# Questions put to an antibody at an acidic helix end

What does an antibody do with an aspartate that stands at the end of a helix, beside an arginine and close to a greasy patch? The target that poses this question is a RusA family crossover junction endodeoxyribonuclease from *Clostridioides mangenotii*, a kind of enzyme that cuts branched DNA.

Target sequence: MYGKRHYFEGLIKVSIDIYSKKPKKPSYLRPTKKDKDNMVKAVLDGLNGKAFKDDRYICELHASKYYSDEARVEVIIEDL

Starting antibody Fv, heavy chain (HC) then light chain (LC), each numbered sequentially: VH: DVQLQESGPSLVKPSQTLSLTCSVTGDSITLQNWSWIRKFPGNRLEYMGYVAILGSTVYNPSLKSRISITRDTSKNQYYLDLNSVTTEDTATYYCANGPYYYWGQGTLVTVSA VL: DIVLTQSPATLSVTPGNSVSLSCRASQSVRKLLHWYQQKSHESPRLLIKYASTRLSGIPSRFRGRGRGTRFRLSINSVETEDFGMYFCQQISPGYSTFGGGTKLEIK

Predicted starting complex, target first:
Amino acid sequence: MYGKRHYFEGLIKVSIDIYSKKPKKPSYLRPTKKDKDNMVKAVLDGLNGKAFKDDRYICELHASKYYSDEARVEVIIEDL
Amino acid sequence: DVQLQESGPSLVKPSQTLSLTCSVTGDSITLQNWSWIRKFPGNRLEYMGYVAILGSTVYNPSLKSRISITRDTSKNQYYLDLNSVTTEDTATYYCANGPYYYWGQGTLVTVSA
Amino acid sequence: DIVLTQSPATLSVTPGNSVSLSCRASQSVRKLLHWYQQKSHESPRLLIKYASTRLSGIPSRFRGRGRGTRFRLSINSVETEDFGMYFCQQISPGYSTFGGGTKLEIK
């Protein structure tokens, strides 16, 4: 979780990019939108009340998942 | 393609609860805000409220004692309940996603004895 | 409450001419203002977000400008499909409000 230390007072846009290692072989059980959704919710839960008052202040959410050699999550929060 | 569709009764009696469903296809409802808006006769739009990504709700103060917006992620639906309706609640009701890119077709609800 | 006042209430125009629609807010909304088109028996269609950002697929003849309390939507060379209602909407933490609308009609 890589949010800024600043507390955002107004409406915000949140961008969350999730980087995971490529699966060895695709299967019916491989990660989907549901897995991305769960990871995004966990990130937002961690920021809630710390980076912003609550989720009613999130006007736009952009969430993407990418493959990378290094698993990580990148978060950008912008005032609107 | 994301599509929203409102469903529910077209006629409700005064003092009853108006209950509407918004069914979403083509995407999951879990990562967006979901809003209800209504249009009165005479082309006046009124924002009713929304449910946010983590479940917080925001309601129009003029409705806050009567309105409830909820969701069921397993059915990919969200709901409007408006208690104690009067004829002044006669309107076309729309559901929309948080950024307002997608709207349902609207459903006319008439409140009449 | 943030009141949005749209003017004029009705605007009659011959296709090919240009028009400008006004939205005034009772207090500053910065750039948190959206513009919608609504044709008869259709849902609102978002044209411009955040005062000036045109959505994908919206013709370039639609342009939004303004910030604070004064906003305008311009339509250059109005086409027959442009006739209908136009609404502005302010976004705030809490709930939003809509303007009363401008009807764009054929002259």

The aspartate is the target's D55. In the starting design, HC CDR-H2 wraps around it: the backbones of I53, L54 and G55 hydrogen-bond to it, and so does the side chain of S56. HC CDR-H1 lies along the target's helix at D37 and V40, while the light chain reaches E60, L80 and L11. A structure prediction model's scoring of the interface supplies every structure and every binding outcome below; nothing has been measured.

## CDR-H2 around D55

What if the leucine at the tip of CDR-H2 becomes polar, in the HC mutant L54Q/Y101H? L54 packs against the target's L44, D45, N48 and D55 and gives D55 a backbone hydrogen bond; Y101, in CDR-H3, only grazes E60. The mutant is predicted to bind far more weakly, so the starting design remains the current lead. No reliable placement emerges for either new residue. Glutamine is a poorer partner than leucine for L44, which may contribute, but the pair cannot be separated.

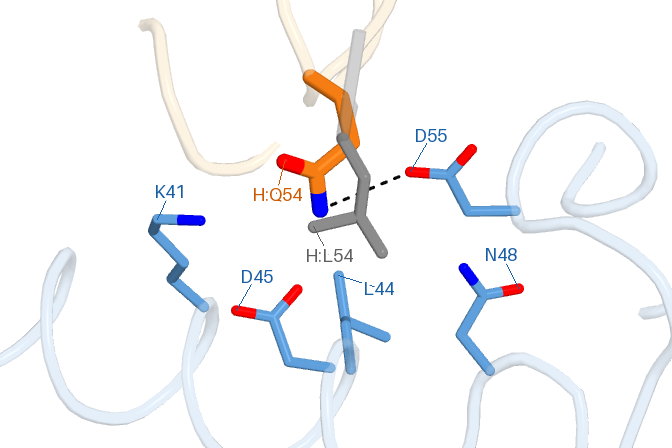
HC L54Q, with the old side chain in gray, the new one in orange and the target's K41, L44, D45, N48 and D55 in blue. Here and below, any dashes link polar atoms that lie close in one sampled model; the description keeps to bonds found in a majority of the models.

Does one extra methyl group matter two positions along, in HC S56T? The serine's side chain hydrogen-bonds to D55. The mutant comes out ahead in the prediction and becomes the current lead. T56 keeps that side-chain bond, adds a backbone hydrogen bond to D55 and packs against the target's R56. Threonine probably does well here because it retains the hydroxyl while offering more surface to its neighbors.

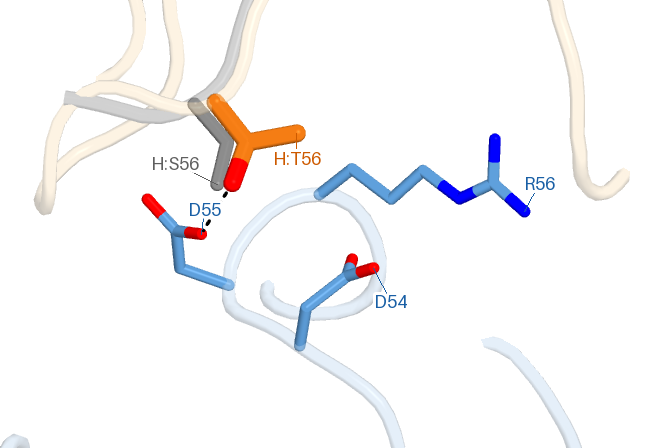
HC S56T, with the target's D54, D55 and R56.

Can the neighboring isoleucine be exchanged for an acid, as in HC I53D? I53 rests on the target's I58 and L61 and hydrogen-bonds to D55 through its backbone. This mutant falls far behind in the prediction, and the current lead stands. The new aspartate has no dependable placement, so its contacts cannot be read. A likely reason is that a charged side chain is a poor replacement for a greasy one facing I58 and L61.

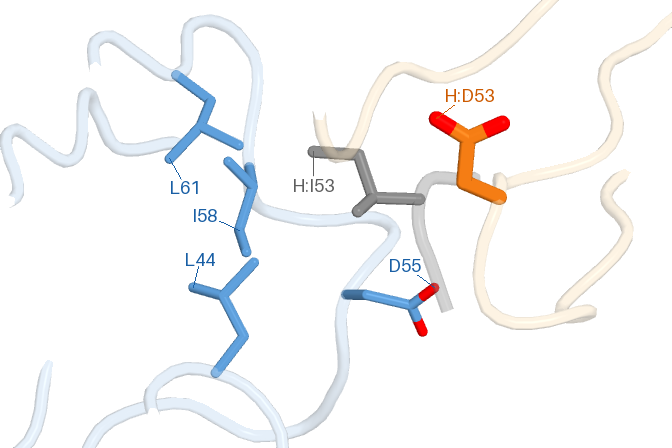
HC I53D, laid onto the earlier design's pose, with the target's L44, D55, I58 and L61.

## CDR-H1 along the helix, beside CDR-H2

What do two charges do in CDR-H1, in the HC mutant S28E/L31K? S28 makes only slight contact with the target's K33 and D37, whereas L31 packs against D37, V40 and L61. The mutant is predicted to bind far more weakly and is dropped. E28 now leans on K33 and D37, with its negative charge close to D37's own; K31 lies against K36, positive beside positive. HC L54 also gains contact with D45. Like charges and the lost greasy contacts of L31 plausibly both hurt, though nothing here divides the blame.

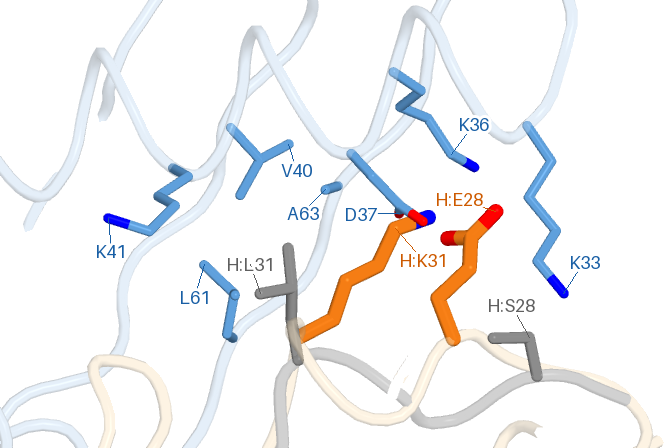
HC L31K and S28E, with the target's K33, K36, D37, V40, K41, L61 and A63.

Would a subtler change of shape be accepted, as in HC A52V/L54I? In the current lead, A52 touches D55, while L54 packs against K41, L44, N48 and D55 and keeps its backbone bond to D55. The answer from the prediction is again far behind, and neither substitution is kept. The model gives no trustworthy position for V52 or I54. Both new residues are as greasy as one could ask, so polarity is not the explanation; the contacts do not supply another.

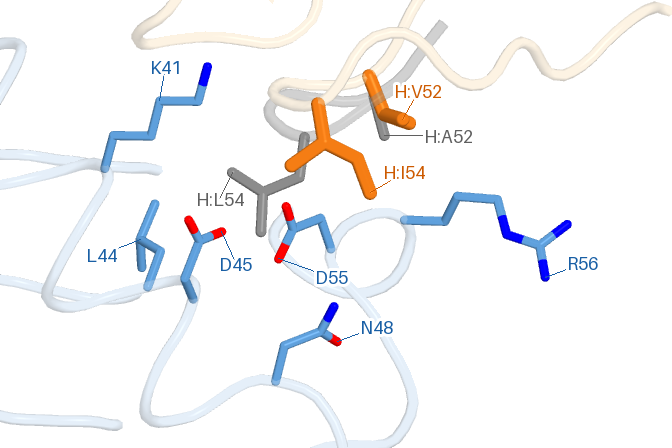
HC L54I and A52V, with the target's K41, L44, D45, N48, D55 and R56.

How about a smaller residue in CDR-H1 and a larger one in CDR-H2, in HC L31V/I53Y? L31 covers D37, V40 and L61; I53 covers I58 and L61 and bonds to D55 through its backbone. The mutant comes out far behind in the prediction, leaving the current lead unchanged. Neither V31 nor Y53 settles into a dependable pose. The change in size at both sites may upset the fit, but which substitution matters more is unknown.

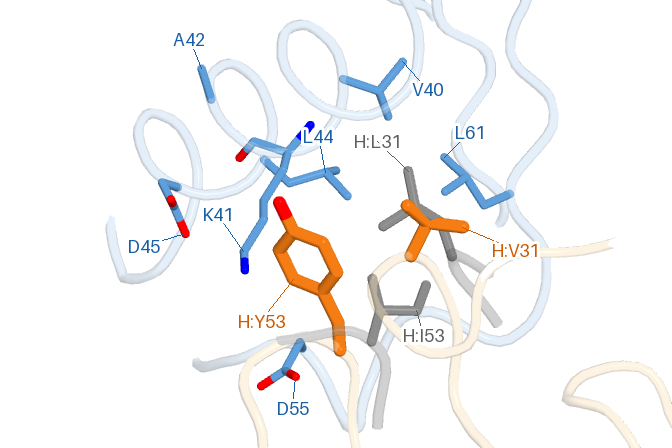
HC I53Y and L31V, laid onto the earlier design's pose, with the target's V40, K41, A42, L44, D45, D55 and L61.

Is there room for a longer side chain beside D55, as HC A52Q asks? The alanine it replaces packs lightly on D55. This mutant is predicted to bind more weakly, and A52 stays. Q52 does reach both D55 and R56, yet G55 and T56 lose their backbone hydrogen bonds to D55. The bulkier side chain probably disturbs the loop, costing more than its own contacts return.

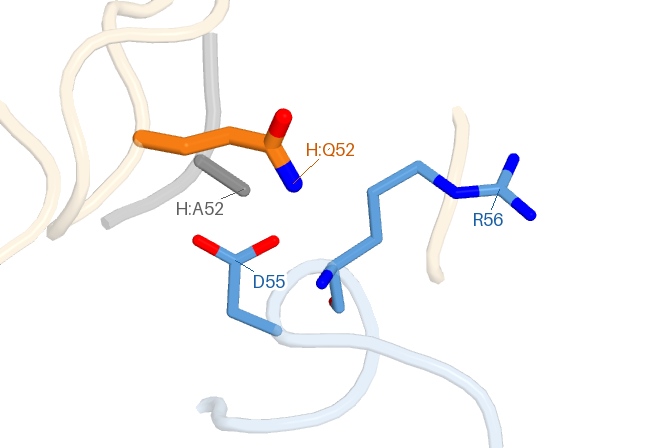
HC A52Q, with the target's D55 and R56.

## CDR-L3 near R56 and L11

What happens when an acid enters the light chain while a CDR-H2 threonine turns greasy, in HC T57L/LC G94D? Neither T57 nor G94 has a steady contact with the target. The double mutant comes out ahead in the prediction and becomes the current lead. L57 still touches nothing steadily, but LC D94 forms a salt bridge with the target's R56. Opposite charges make that an attractive explanation, although the two substitutions were never tried apart.

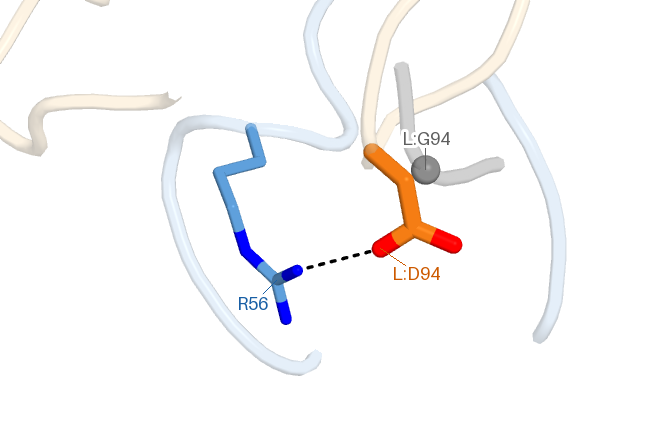
LC G94D, with the target's R56.

Can the residue next door become acidic too, as in LC P93D? P93 packs against the target's L11, R56 and Y57. The mutant is predicted to bind more weakly, so the proline is retained. D93 has no steady contact. LC L32 and I91 let go of L11, and HC Y101 loses a hydrogen bond to E60; in return, HC Y50 bonds to the backbone of R56 and the backbone of HC I53 to D55. Swapping a nonpolar residue for a charged one near L11 likely weakens that greasy corner.

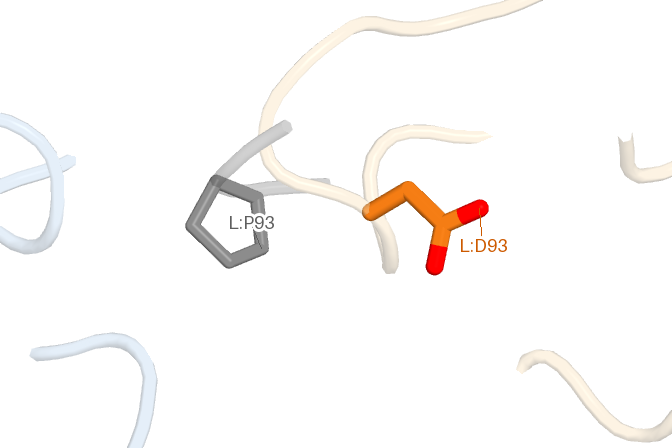
LC P93D, with the old binder laid onto the new pose and no target residue close enough to be drawn.

## CDR-H3 and CDR-H1 at the center

Could a long, positive side chain find a partner from CDR-H3, in HC G98K? The glycine barely meets the target's C59. This mutant drops far behind in the prediction and is set aside. K98 does find an opposite charge, forming a salt bridge with E74, but the antibody now sits differently on the target. A long side chain where there was none probably does not fit the original arrangement, and one salt bridge does not make up for it.

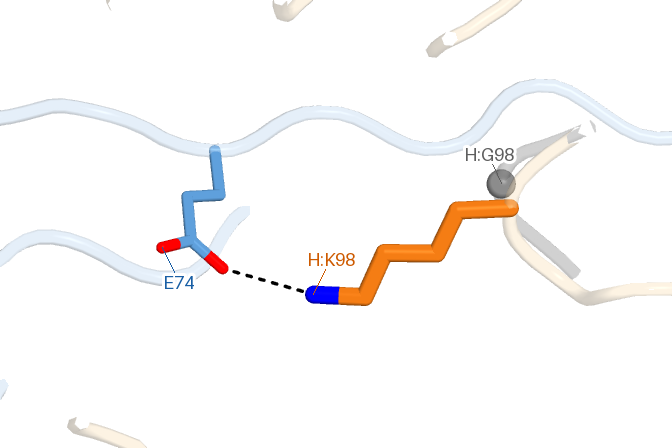
HC G98K, with the old binder laid onto the new pose and the target's E74.

What if CDR-H1 is trimmed at two points, in HC T30G/N33S? T30 packs on the target's K41, and N33's side chain hydrogen-bonds to the backbone of I58. The mutant is predicted to bind more tightly and becomes the current lead. G30 barely meets D37 and S33 has no steady contact, but their neighbors gain: S28 packs on K33, L31 adds K41, and Q32's side chain bonds to the backbone of L61. Smaller residues may let the loop settle closer; the share of each is unresolved.

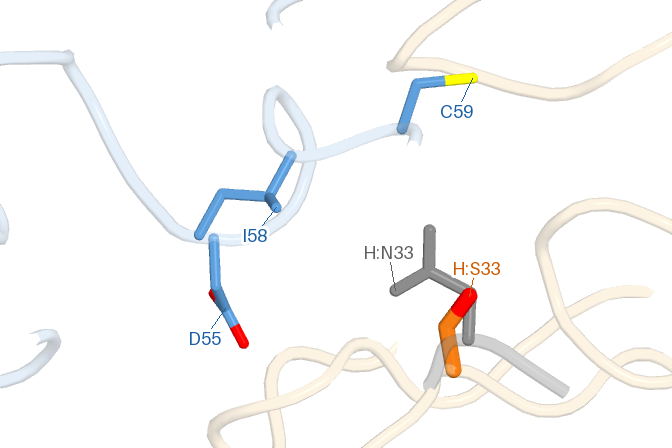
HC N33S, with the target's D55, I58 and C59.

## CDR-L2 at E60, with its heavy-chain neighbors

How do a histidine in CDR-H2 and a lysine in CDR-L2 fare together, in HC L54H/LC Y50K? L54 packs on L44, N48 and D55, with its backbone bond to D55. LC Y50 packs on the target's C59, E60 and L80 and hydrogen-bonds to E60. The prediction puts this mutant far behind, and both original residues remain. H54 scarcely touches L44 and L61, while K50 pairs with D79 instead of E60. The pose shifts: HC L31 leaves D37 and V40 for L61, S28 leaves K33, and HC D27 comes near E60, like charge to like. The double change hides which substitution drives the shift.

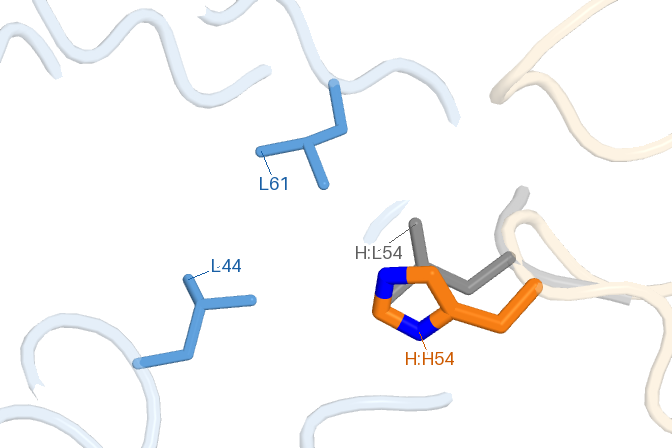
HC L54H, with the old binder laid onto the new pose and the target's L44 and L61.

And if the tyrosine alone is replaced, as in LC Y50R? It gives up the same contacts with C59, E60 and L80. The mutant is predicted to bind far more weakly, and the current lead holds. R50 packs on D79 and L80 and its side chain bonds to the backbone of L80. The pose shifts here too, with HC S28 off K33 and L31 off D37 and V40, despite new hydrogen bonds between the backbones of HC L31 and S33 and those of the target's L61 and C59. Arginine's charge apparently cannot stand in for tyrosine's aromatic surface and its bond to E60.

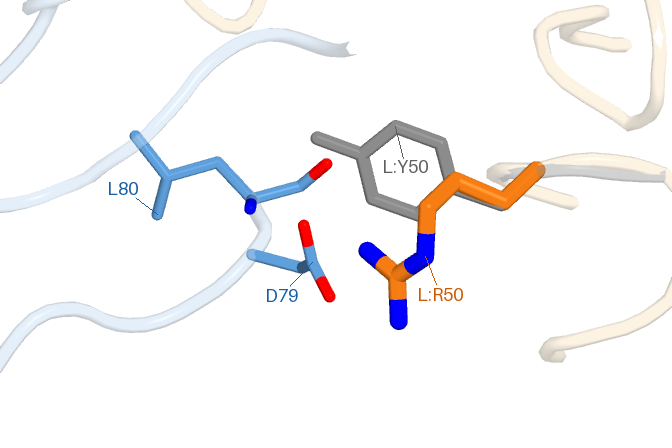
LC Y50R, with the old binder laid onto the new pose and the target's D79 and L80.

What does an acid do in CDR-H3, close to an acid on the target, in HC P99E? P99 only brushes C59 and E60. The mutant comes out level with the current lead in the prediction, which is therefore kept. E99 packs against E60 despite the matching charge, and its side chain bonds to the backbone of L61. Meanwhile HC Q32 loses its own bond to L61, and Y101 its bond to E60. Gains and losses seem roughly to cancel.

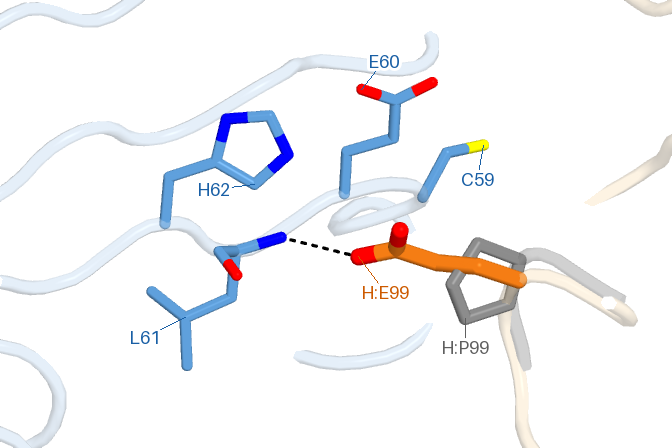
HC P99E, with the target's C59, E60, L61 and H62.

Finally for this corner, what of shortening the tyrosine while giving CDR-H2 an acid, in HC T56D/LC Y50N? T56 bonds to D55 through both backbone and side chain and packs on R56; Y50 holds C59, E60 and L80. The mutant is predicted to bind far more weakly and is not adopted. D56 sits near D55 with the same charge, N50 barely reaches L80, and the pose shifts, again pulling L31 from D37 and V40. Repulsion at D55 and the lost aromatic ring are both plausible causes, not separable here.

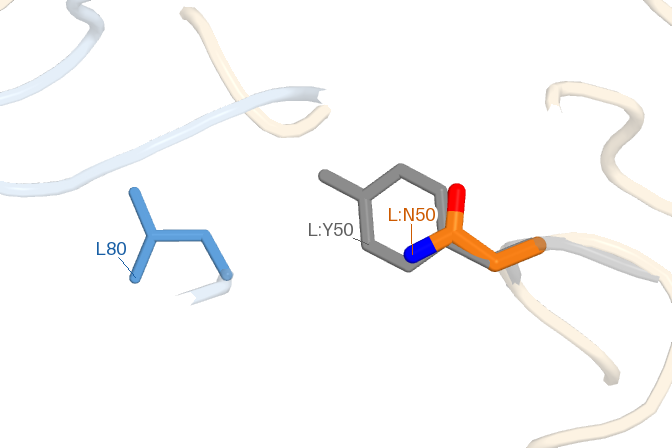
LC Y50N, with the old binder laid onto the new pose and the target's L80.

## The best design

Which mutant leads overall? It is the one carrying HC T30G, N33S, S56T and T57L with LC G94D, and it is predicted to bind far more tightly than the starting design.

Best design, HC then LC: VH: DVQLQESGPSLVKPSQTLSLTCSVTGDSIGLQSWSWIRKFPGNRLEYMGYVAILGTLVYNPSLKSRISITRDTSKNQYYLDLNSVTTEDTATYYCANGPYYYWGQGTLVTVSA VL: DIVLTQSPATLSVTPGNSVSLSCRASQSVRKLLHWYQQKSHESPRLLIKYASTRLSGIPSRFRGRGRGTRFRLSINSVETEDFGMYFCQQISPDYSTFGGGTKLEIK

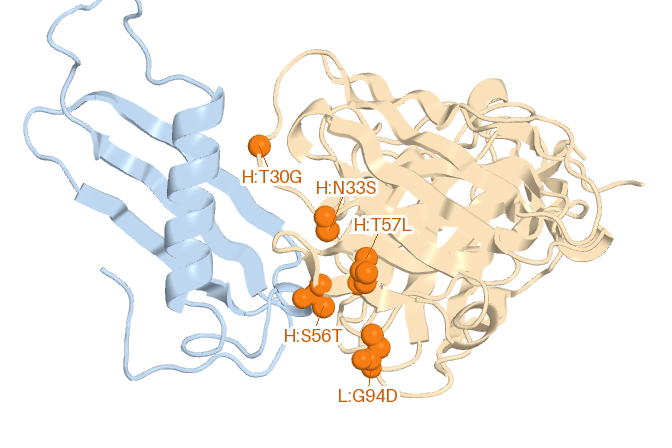
The whole final complex, with the target in pale blue, the binder in pale orange and the side chains that differ from the start as orange spheres.

## What this target wants from a binder

Where is the interface carried? The predictions favor a CDR-H2 that closes around D55: a small residue at HC 52, greasy I53 and L54, and a threonine at 56. Aspartate at 53 and glutamine at 52 each lose ground alone. Every replacement of L54 also fails, though always alongside another substitution. An acid at 56 looks unwise next to D55, with the same reservation.

What suits the rest? Leucine at HC 31 fits the helix near V40, although its replacements were tested only in pairs. Small residues at HC 30 and 33 are favored together. Glycine at HC 98 is preferred to lysine, while 99 tolerates either proline or glutamate. On the light chain, Y50 appears central: arginine alone is enough to undo the pose. P93 serves the greasy corner at L11 better than aspartate does, whereas an acid one position later can pair with R56 and is probably helpful.

What should be avoided? Chiefly, charge placed against greasy contacts or beside like charge, and bulk that disturbs the loop around D55. A new salt bridge is no guarantee of a better prediction if the rest of the interface has to move to make it.